A phenylalanine, set on a helix among charged side chains and flanked by loops, is the landmark of this site on a bacterial NUDIX hydrolase. The binder is a nanobody, numbered sequentially along its chain rather than by an antibody scheme. Every structure and outcome here is computed, and none comes from an experiment.

Target: MVRPSSTIGRPPMLRKLPMRVIATYWRYTRGATLGAQGVVIDEAGRVLLVRHGYRPGWHFPGGGIEWRETAETALTRELFEEAGVILKGPARLHGFFANFAAMPNDHVALFVASEWERPRVPKPNHEIAESRFFARDELPEGTVAPVKRRLAEILDGAPVDATW

Starting nanobody: QVQLVESGGGLVQAGGSLRLSCAASGFTFSNSNIHWYRQAPGKEREWVAAIFEGSGRKHYADSVKGRFTISRDNAKNTVYLQMNSLKPEDTAVYYCNVQVFRGGTFFNSYWGQGTQVTVSS

Structure prediction before any mutation:
């Protein structure tokens, strides 16, 4: 018995696959991780940075966008949880960056806060050792390179990069 | 239009309990972060508790931790603040505040009218 090689019509299930089946396949084969970070600058021009208890360096406050969470919701949650910052107005999206050197298929959305309050400074815990404002010309030892790159873009008009 | 209505305040003796409610209309809590604030006479408004969308994570000011519990009932579009072991220092007008996001870049912060809590010694 002879079968035509590649000219057989597609099986009915391929023509009629439910979107939920297709979406499950994409989730498994096209997964990405997303983060949201925030730039908070006070009236004196000082930049809010956080230091984690478990990893080196000073970073912008932020973290992973959780399952079914919007990027803006993640930003507000992470600013509050890591640094005690409550947004009081919209945050501008500065850029969306590939972070592949740190993790496979990771992306970071960086926002700039405009109106905010800090009703409390979070106490040190297992995740956050410290959150503090630093003068831009006095950034602490161990400030990670992406912080410096993003500040140059935001404050000095450097061209916005595609990578973190 | 977003409206928030606080209720459940009143007069209670020290050591007692009250349950505050914040009912919302004009939106659903499913993409919102809710805070409770309070303001005692002659003092600045102070943050009390928060509950975040999605995770359900809860946070409390040190002065109320262990005594107050924030919770959310999305079916009733209502947030609660259960206040136990009340102290005279808890006397204040309590306000519900909600942060609402629309279209990714639009942000609004809304306040209720407040509900009075008075704790007698």
């Amino acid at each position: 018995m002879v079968r035509p090689s590649s000219t057989i019509g597609r099986p009915p299930m391929l023509r009629k696959l439910p979107m939920r089946v297709i979406a499950t396949y994409w989730r498994y084969t096209r997964g990405a991780t997303l983060g949201a970070q925030g730039v908070v600058i006070d009236e004196a021009g000082r930049v809010l940075l956080v230091r984690h208890g478990y990893r080196p360096g000073w970073h912008f406050p932020g973290g992973g966008i959780e399952w079914r969470e919007t990027a803006e919701t993640a930003l507000t949650r992470e600013l509050f949880e890591e640094a005690g910052v409550i947004l009081k107005g919209p945050a501008r999206l500065h850029g969306f960056f590939a972070n592949f050197a740190a993790m496979p298929n990771d992306h970071v959305a960086l926002f700039v806060a405009s109106e905010w309050e800090r009703p409390r400074v979070p106490k040190p815990n297992h995740e956050i050792a410290e959150s503090r404002f630093f003068a831009r010309d006095e950034l602490p030892e161990g400030t990670v390179a992406p912080v410096k790159r993003r500040l140059a873009e935001i404050l000095d008009g450097a061209p916005v990069d595609a990578t973190w | 239009q977003v409206q928030l209505v606080e209720s459940g305040g009143g007069l209670v003796q020290a050591g007692g309990s009250l349950r505050l409610s914040c009912a919302a209309s004009g939106f659903t809590f499913s993409n919102s972060n809710i805070h409770w604030y309070r303001q005692a006479p002659g003092k600045e408004r102070e943050w009390v508790a928060a509950i975040f969308e999605g995770s359900g994570r809860k946070h409390y000011a040190d002065s109320v931790k262990g005594r107050f519990t924030i919770s959310r009932d999305n079916a009733k579009n209502t947030v609660y603040l259960q206040m136990n072991s009340l102290k005279p220092e808890d006397t204040a007008v309590y306000y519900c505040n909600v942060q609402v996001f629309r279209g990714g870049t639009f942000f609004n912060s809304y306040w209720g009218q407040g509900t009075q809590v008075t704790v007698s010694s």

That phenylalanine, target F80, lies against binder W47, F52 and H59, while CDR3 runs along the target loop from L87 to P90. Each variant is made from the running best, initially the starting nanobody, and compared with it.

Problem: Suppose the binder takes Q99F and G104D. What happens to binding?

Solution: Predicted binding falls sharply. In CDR3, Q99 hydrogen-bonds to the backbone of target L87, and G104 grazes target E72. Phenylalanine's side chain cannot make that bond, and aspartate may be repelled by E72. The variant has no reliable pose, so neither explanation can be singled out.

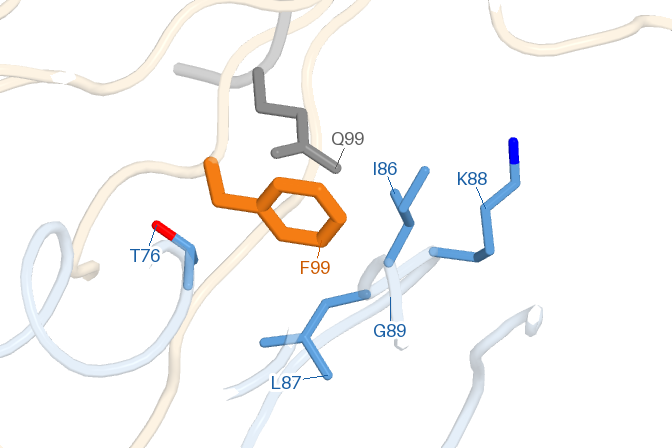
Q99F is shown with the old side chain in gray, the new one in orange, and target T76, I86, L87, K88 and G89 in blue. In every panel, a dashed line is a polar contact in that particular model; the text goes by what most predictions agree on, which may be fewer bonds.

Problem: Is binding better after R57Y and H59K, or not?

Solution: It is predicted to be worse. In CDR2, R57 forms salt bridges with target E66 and E81, while H59 rests on target F80 and hydrogen-bonds to E81. The variant cannot be placed with confidence. Tyrosine gives up the charge and lysine gives up the ring, and either loss could matter.

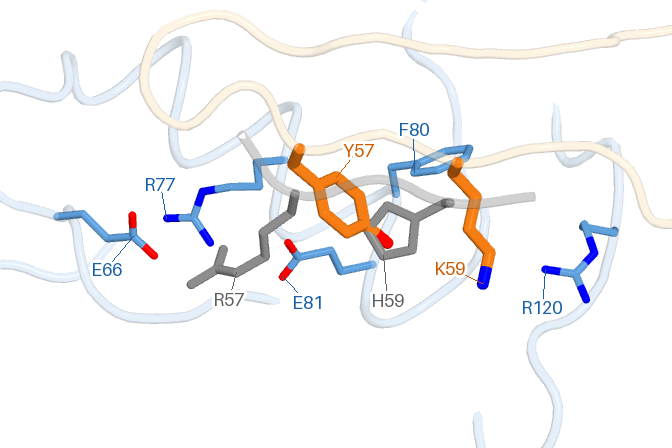
R57Y and H59K are shown with target E66, R77, F80, E81 and R120.

Problem: Would you expect S55D and R57I to help this binder engage the target?

Solution: No, they are expected to hinder it. Binder S55 only brushes target E66 and R77, and the variant's pose is uncertain. Adding an acid while removing R57's salt bridges probably leaves CDR2 poorly matched to target E66 and E81.

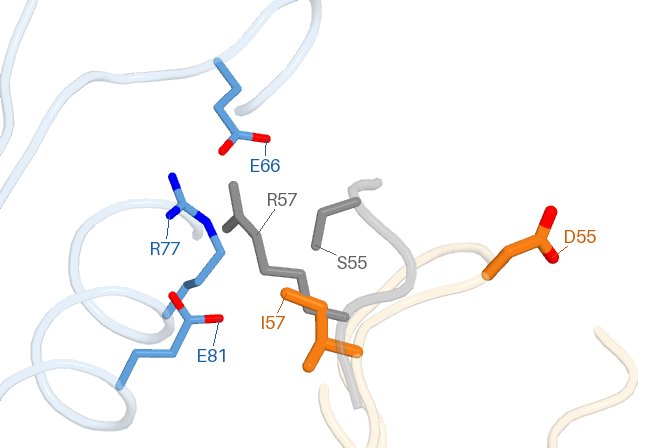
S55D and R57I are shown with target E66, R77 and E81.

Problem: Will the target be bound less tightly after S55E and F106L?

Solution: No, it is predicted to be bound far more tightly, and both edits are carried forward. E55 makes no lasting contact. Neither does the original F106 in CDR3, but L106 settles against target E72, L87 and G89.

Nearby, binder G104 gains a backbone hydrogen bond to target T70, and binder S109 pairs backbones with target K88. Binder F101 shifts from target E72 to T73, and binder F107 leaves target L87. The smaller leucine may let the whole loop seat better, though the two edits are not tested separately.

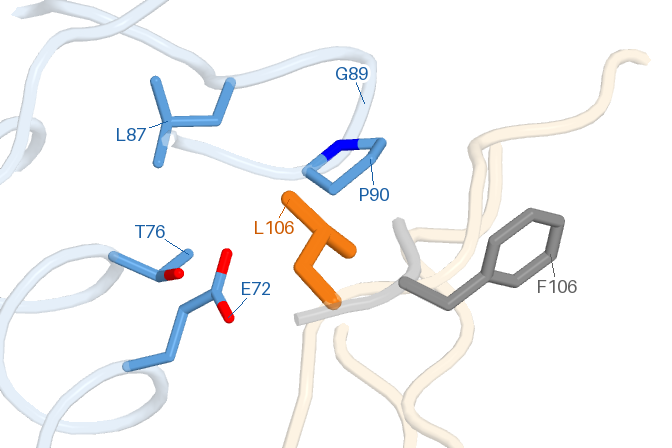
F106L is shown with target E72, T76, L87, G89 and P90, with the old binder laid onto the new pose.

Problem: A colleague thinks the E53S variant binds more poorly than the running best. Is that true?

Solution: Yes, predicted binding is much poorer. E53 in CDR2 grazes target T73, and serine grazes both E69 and T73. Binder N31 and N33 gain hydrogen bonds to that helix, but binder R57, N97 and F101 lose contacts with target R77, K88 and T73, respectively. The cost may come from this wider rearrangement.

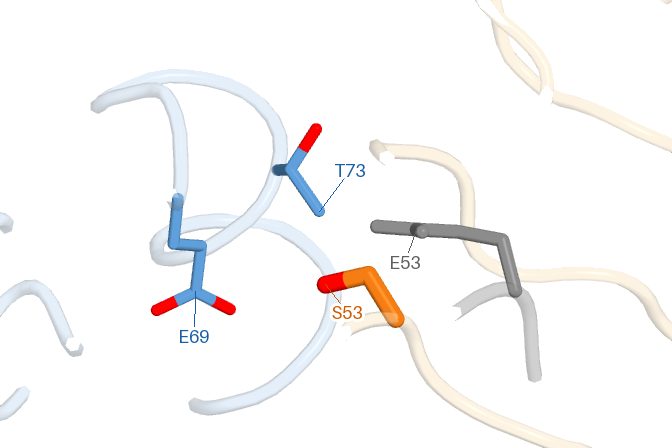
E53S is shown with target E69 and T73.

Problem: If F101L and S109N are introduced, what happens to binding?

Solution: Computed binding drops steeply. In CDR3, F101 lies against target T73 and T76, whereas leucine hardly reaches T73. N109 only skims target K88, without serine's backbone bond. Contacts from binder H35 to target F80 and from binder G104 to target T70 also go. Either edit could be loosening the loop.

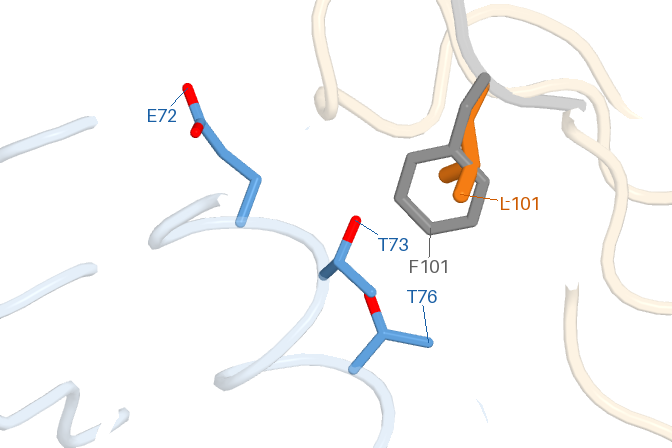
F101L is shown with target E72, T73 and T76.

Problem: Is binding better after G104D and L106V?

Solution: No, it is modelled as worse. D104 rests on target T70 but lacks glycine's backbone bond to it. V106 keeps target L87 and G89, trading E72 for K88, and binder R57 stops packing against target R77. Valine's shorter reach or the loss of glycine's flexibility could be responsible.

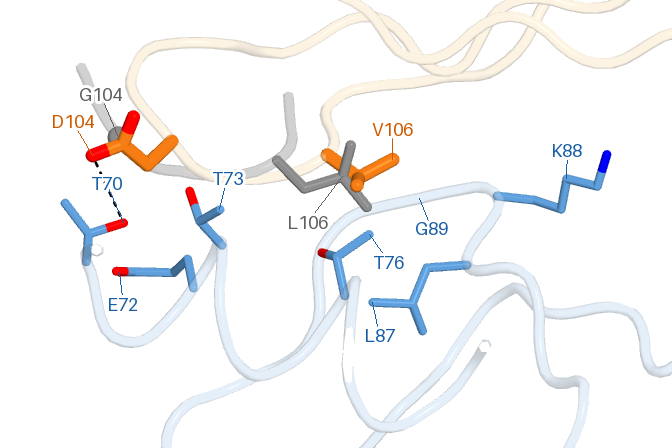
G104D and L106V are shown with target residues including T70, E72, L87, K88 and G89.

Problem: Would you expect H35R and G104D to help engagement?

Solution: No, they are predicted to hinder it badly. H35 in CDR1 sits against target F80 and I86, a nonpolar patch likely to suit a long, charged arginine poorly. G104D may again cost the bond to target T70, but there is no dependable pose to show it.

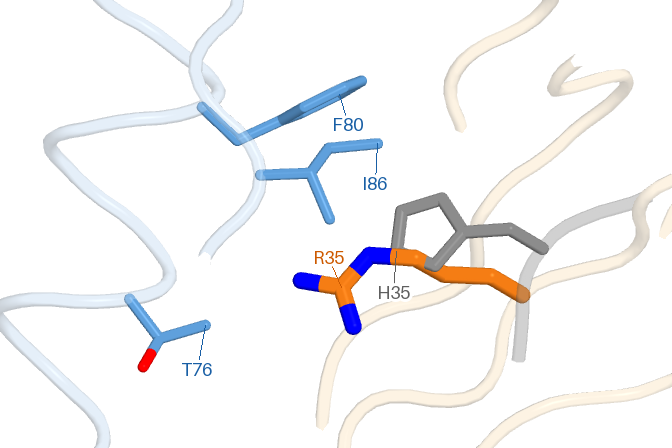
H35R is shown with target T76, F80 and I86.

Problem: Will the target be held less tightly after T105S?

Solution: Yes, far less tightly in the prediction. This CDR3 threonine only brushes target E72, and serine brushes P90 instead. Binder N33, W47 and F52 gain contacts, but binder N97, G104 and L106 lose theirs with target K88, T70 and L87, respectively. Threonine's branching may help shape the loop in this design, since its own contact does not explain the loss.

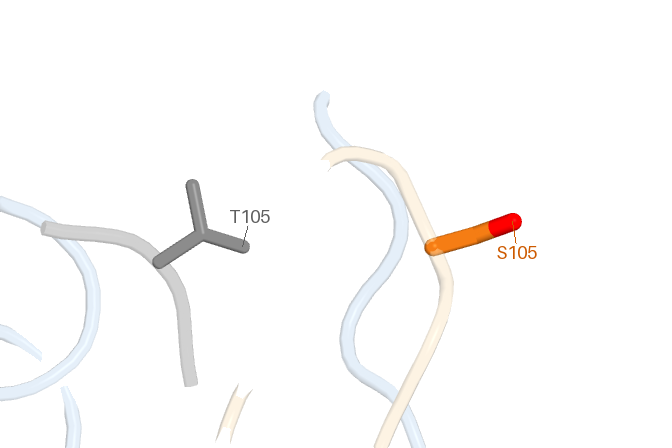
T105S is shown with the old binder laid onto the new pose and no target residue near enough to draw.

Problem: Is it true, as a colleague suggests, that N97H with N108D weakens binding?

Solution: Yes, the computed loss is large. N97 hydrogen-bonds to target K88, and N108 lightly touches target K88, G89 and E115. Neither CDR3 replacement keeps a stable contact, and binder S109 loses its backbone bond to K88. Histidine may fit poorly, or E115 may repel the aspartate.

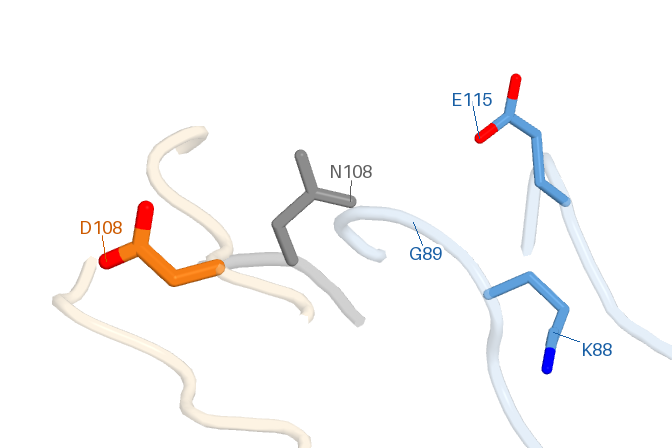
N108D is shown with target K88, G89 and E115.

Problem: Suppose the edits are G104N and N108K. What happens to binding?

Solution: Predicted binding decreases, although binder W47 gains contact with target I86. N104 grazes target T70 and E72 without the backbone bond, which suggests that even an uncharged side chain disturbs this spot. K108 brings a positive charge near target K88, which could also contribute.

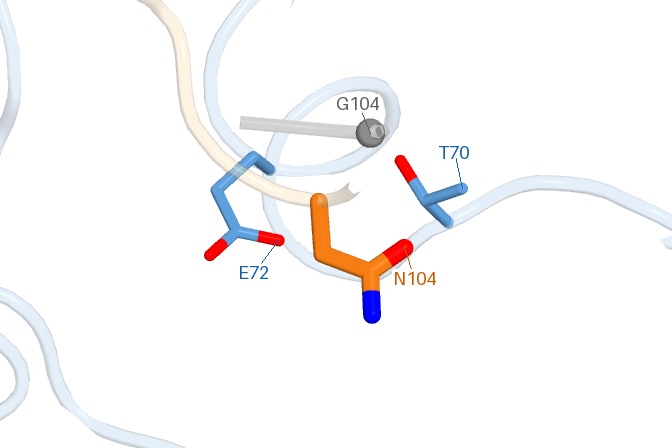
G104N is shown with target T70 and E72.

Problem: Is binding better after T105S and S109G, or not?

Solution: It is computed to be worse. Position 105 loses its light touch on target E72, and position 109 loses its packing and backbone bond with target K88. Binder W47 gains target I86, but binder H35 leaves target F80 and binder G104 loses its bond to target T70. Glycine can form backbone bonds, but may be too flexible to hold this one.

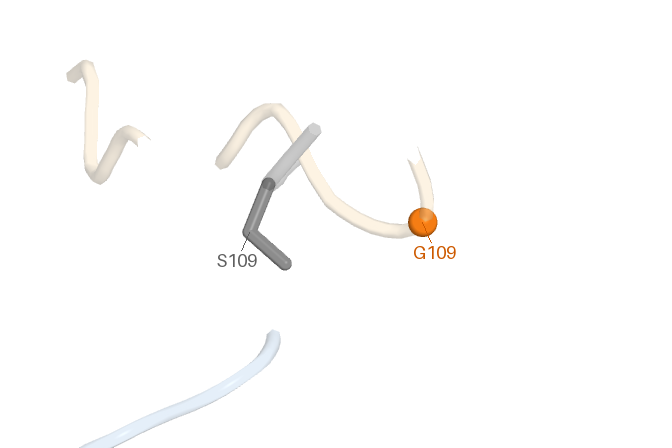
S109G is shown with the old binder laid onto the new pose and no target residue within drawing range.

Problem: Would you expect R57K and F107V to help the binder engage?

Solution: Yes, they are predicted to help, and both join the running best. K57 keeps the salt bridge to target E81, while giving up arginine's bridge to E66 and its closeness to the positive R77. Binder H59 stops packing against E81. In CDR3, F107 hardly touches target P90, and valine skims G89 and P90. Less charge repulsion or less idle bulk could explain the gain.

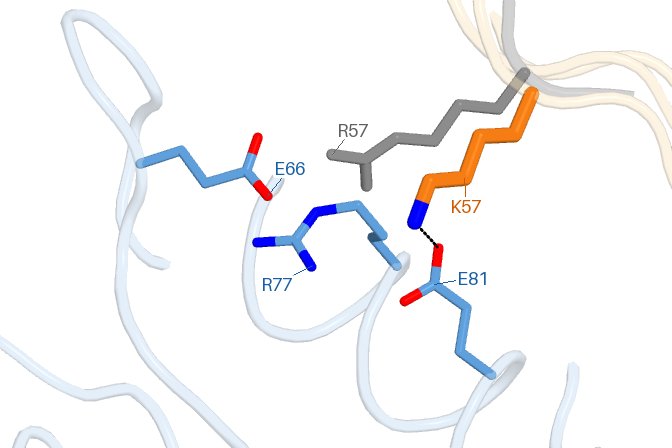
R57K is shown with target E66, R77 and E81.

Problem: Will the target be bound less tightly after N108G?

Solution: No, modelled binding is tighter, and the edit is kept. Asparagine and glycine both just graze target K88 and G89. Binder S109 loses one hydrogen bond to the K88 backbone, though the two backbones stay paired. The contacts do not explain the gain, but glycine may ease strain in CDR3.

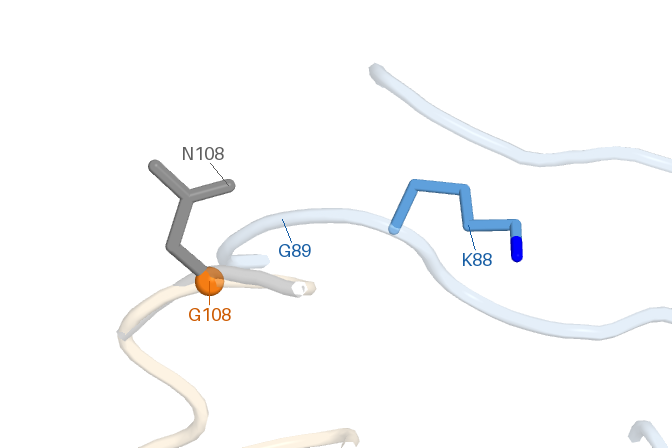
N108G is shown with target K88 and G89.

Problem: A colleague thinks the variant with K57R and T105S binds more poorly than the running best. Do you agree?

Solution: No, predicted binding is comparable, and the running best stays. K57 by now only brushes target E81. Arginine restores salt bridges to target E66 and E81 but again lies against the like-charged R77. Binder H59 regains its packing against E81, and S105 hydrogen-bonds to target E72. Gains and costs may cancel, or serine may be better tolerated in the altered CDR3.

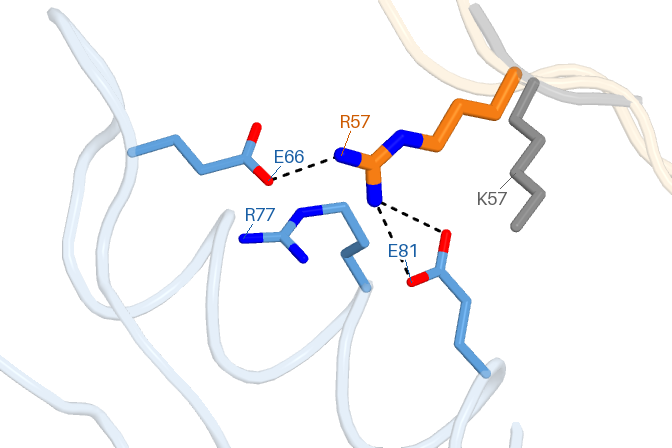
K57R is shown with target E66, R77 and E81.

The best design overall carries S55E, R57K, F106L, F107V and N108G. It is predicted to bind far better than the start, and its interface is modelled with confidence.

Final nanobody: QVQLVESGGGLVQAGGSLRLSCAASGFTFSNSNIHWYRQAPGKEREWVAAIFEGEGKKHYADSVKGRFTISRDNAKNTVYLQMNSLKPEDTAVYYCNVQVFRGGTLVGSYWGQGTQVTVSS

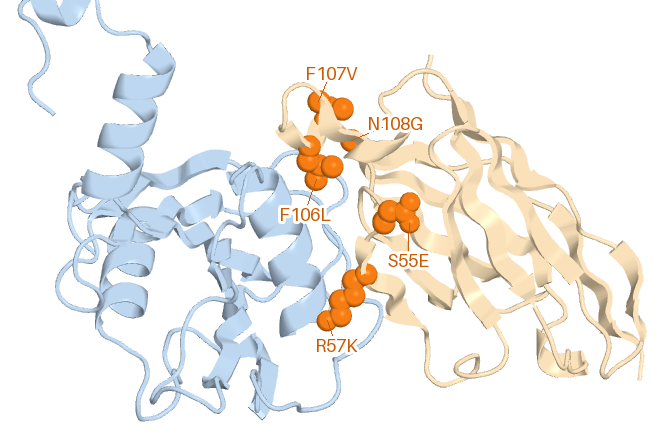
The final complex is shown with the target in pale blue, the binder in pale orange, and side chains that differ from the start as orange spheres.

The predictions favor a binder that covers target F80 and I86 with rings, here H35, W47, F52 and H59. Along the target's L87 and K88, they favor hydrogen bonds from binder Y37, N97, Q99 and the S109 backbone, while binder D62 pairs with target K123. Of these, Y37, W47, F52 and D62 are never edited, so their roles rest on modelled contacts alone.

In CDR3, the favored pattern is an aromatic F101 against target T73 and T76, glycine at 104 beside target T70, and leucine at 106 against target E72, L87 and G89. Glycine at 108 is the only improvement isolated by a single edit. In CDR2, position 57 appears to need a positive side chain near target E81, either lysine or arginine.

The predictions argue against serine at binder position 53, and make serine at 105 a risk that depends on its surroundings. On the weaker evidence of paired edits, they also disfavor an uncharged residue at 57, arginine at 35, aspartate or asparagine at 104, a charge at 108, and replacements that break the hydrogen bonds to target L87 and K88.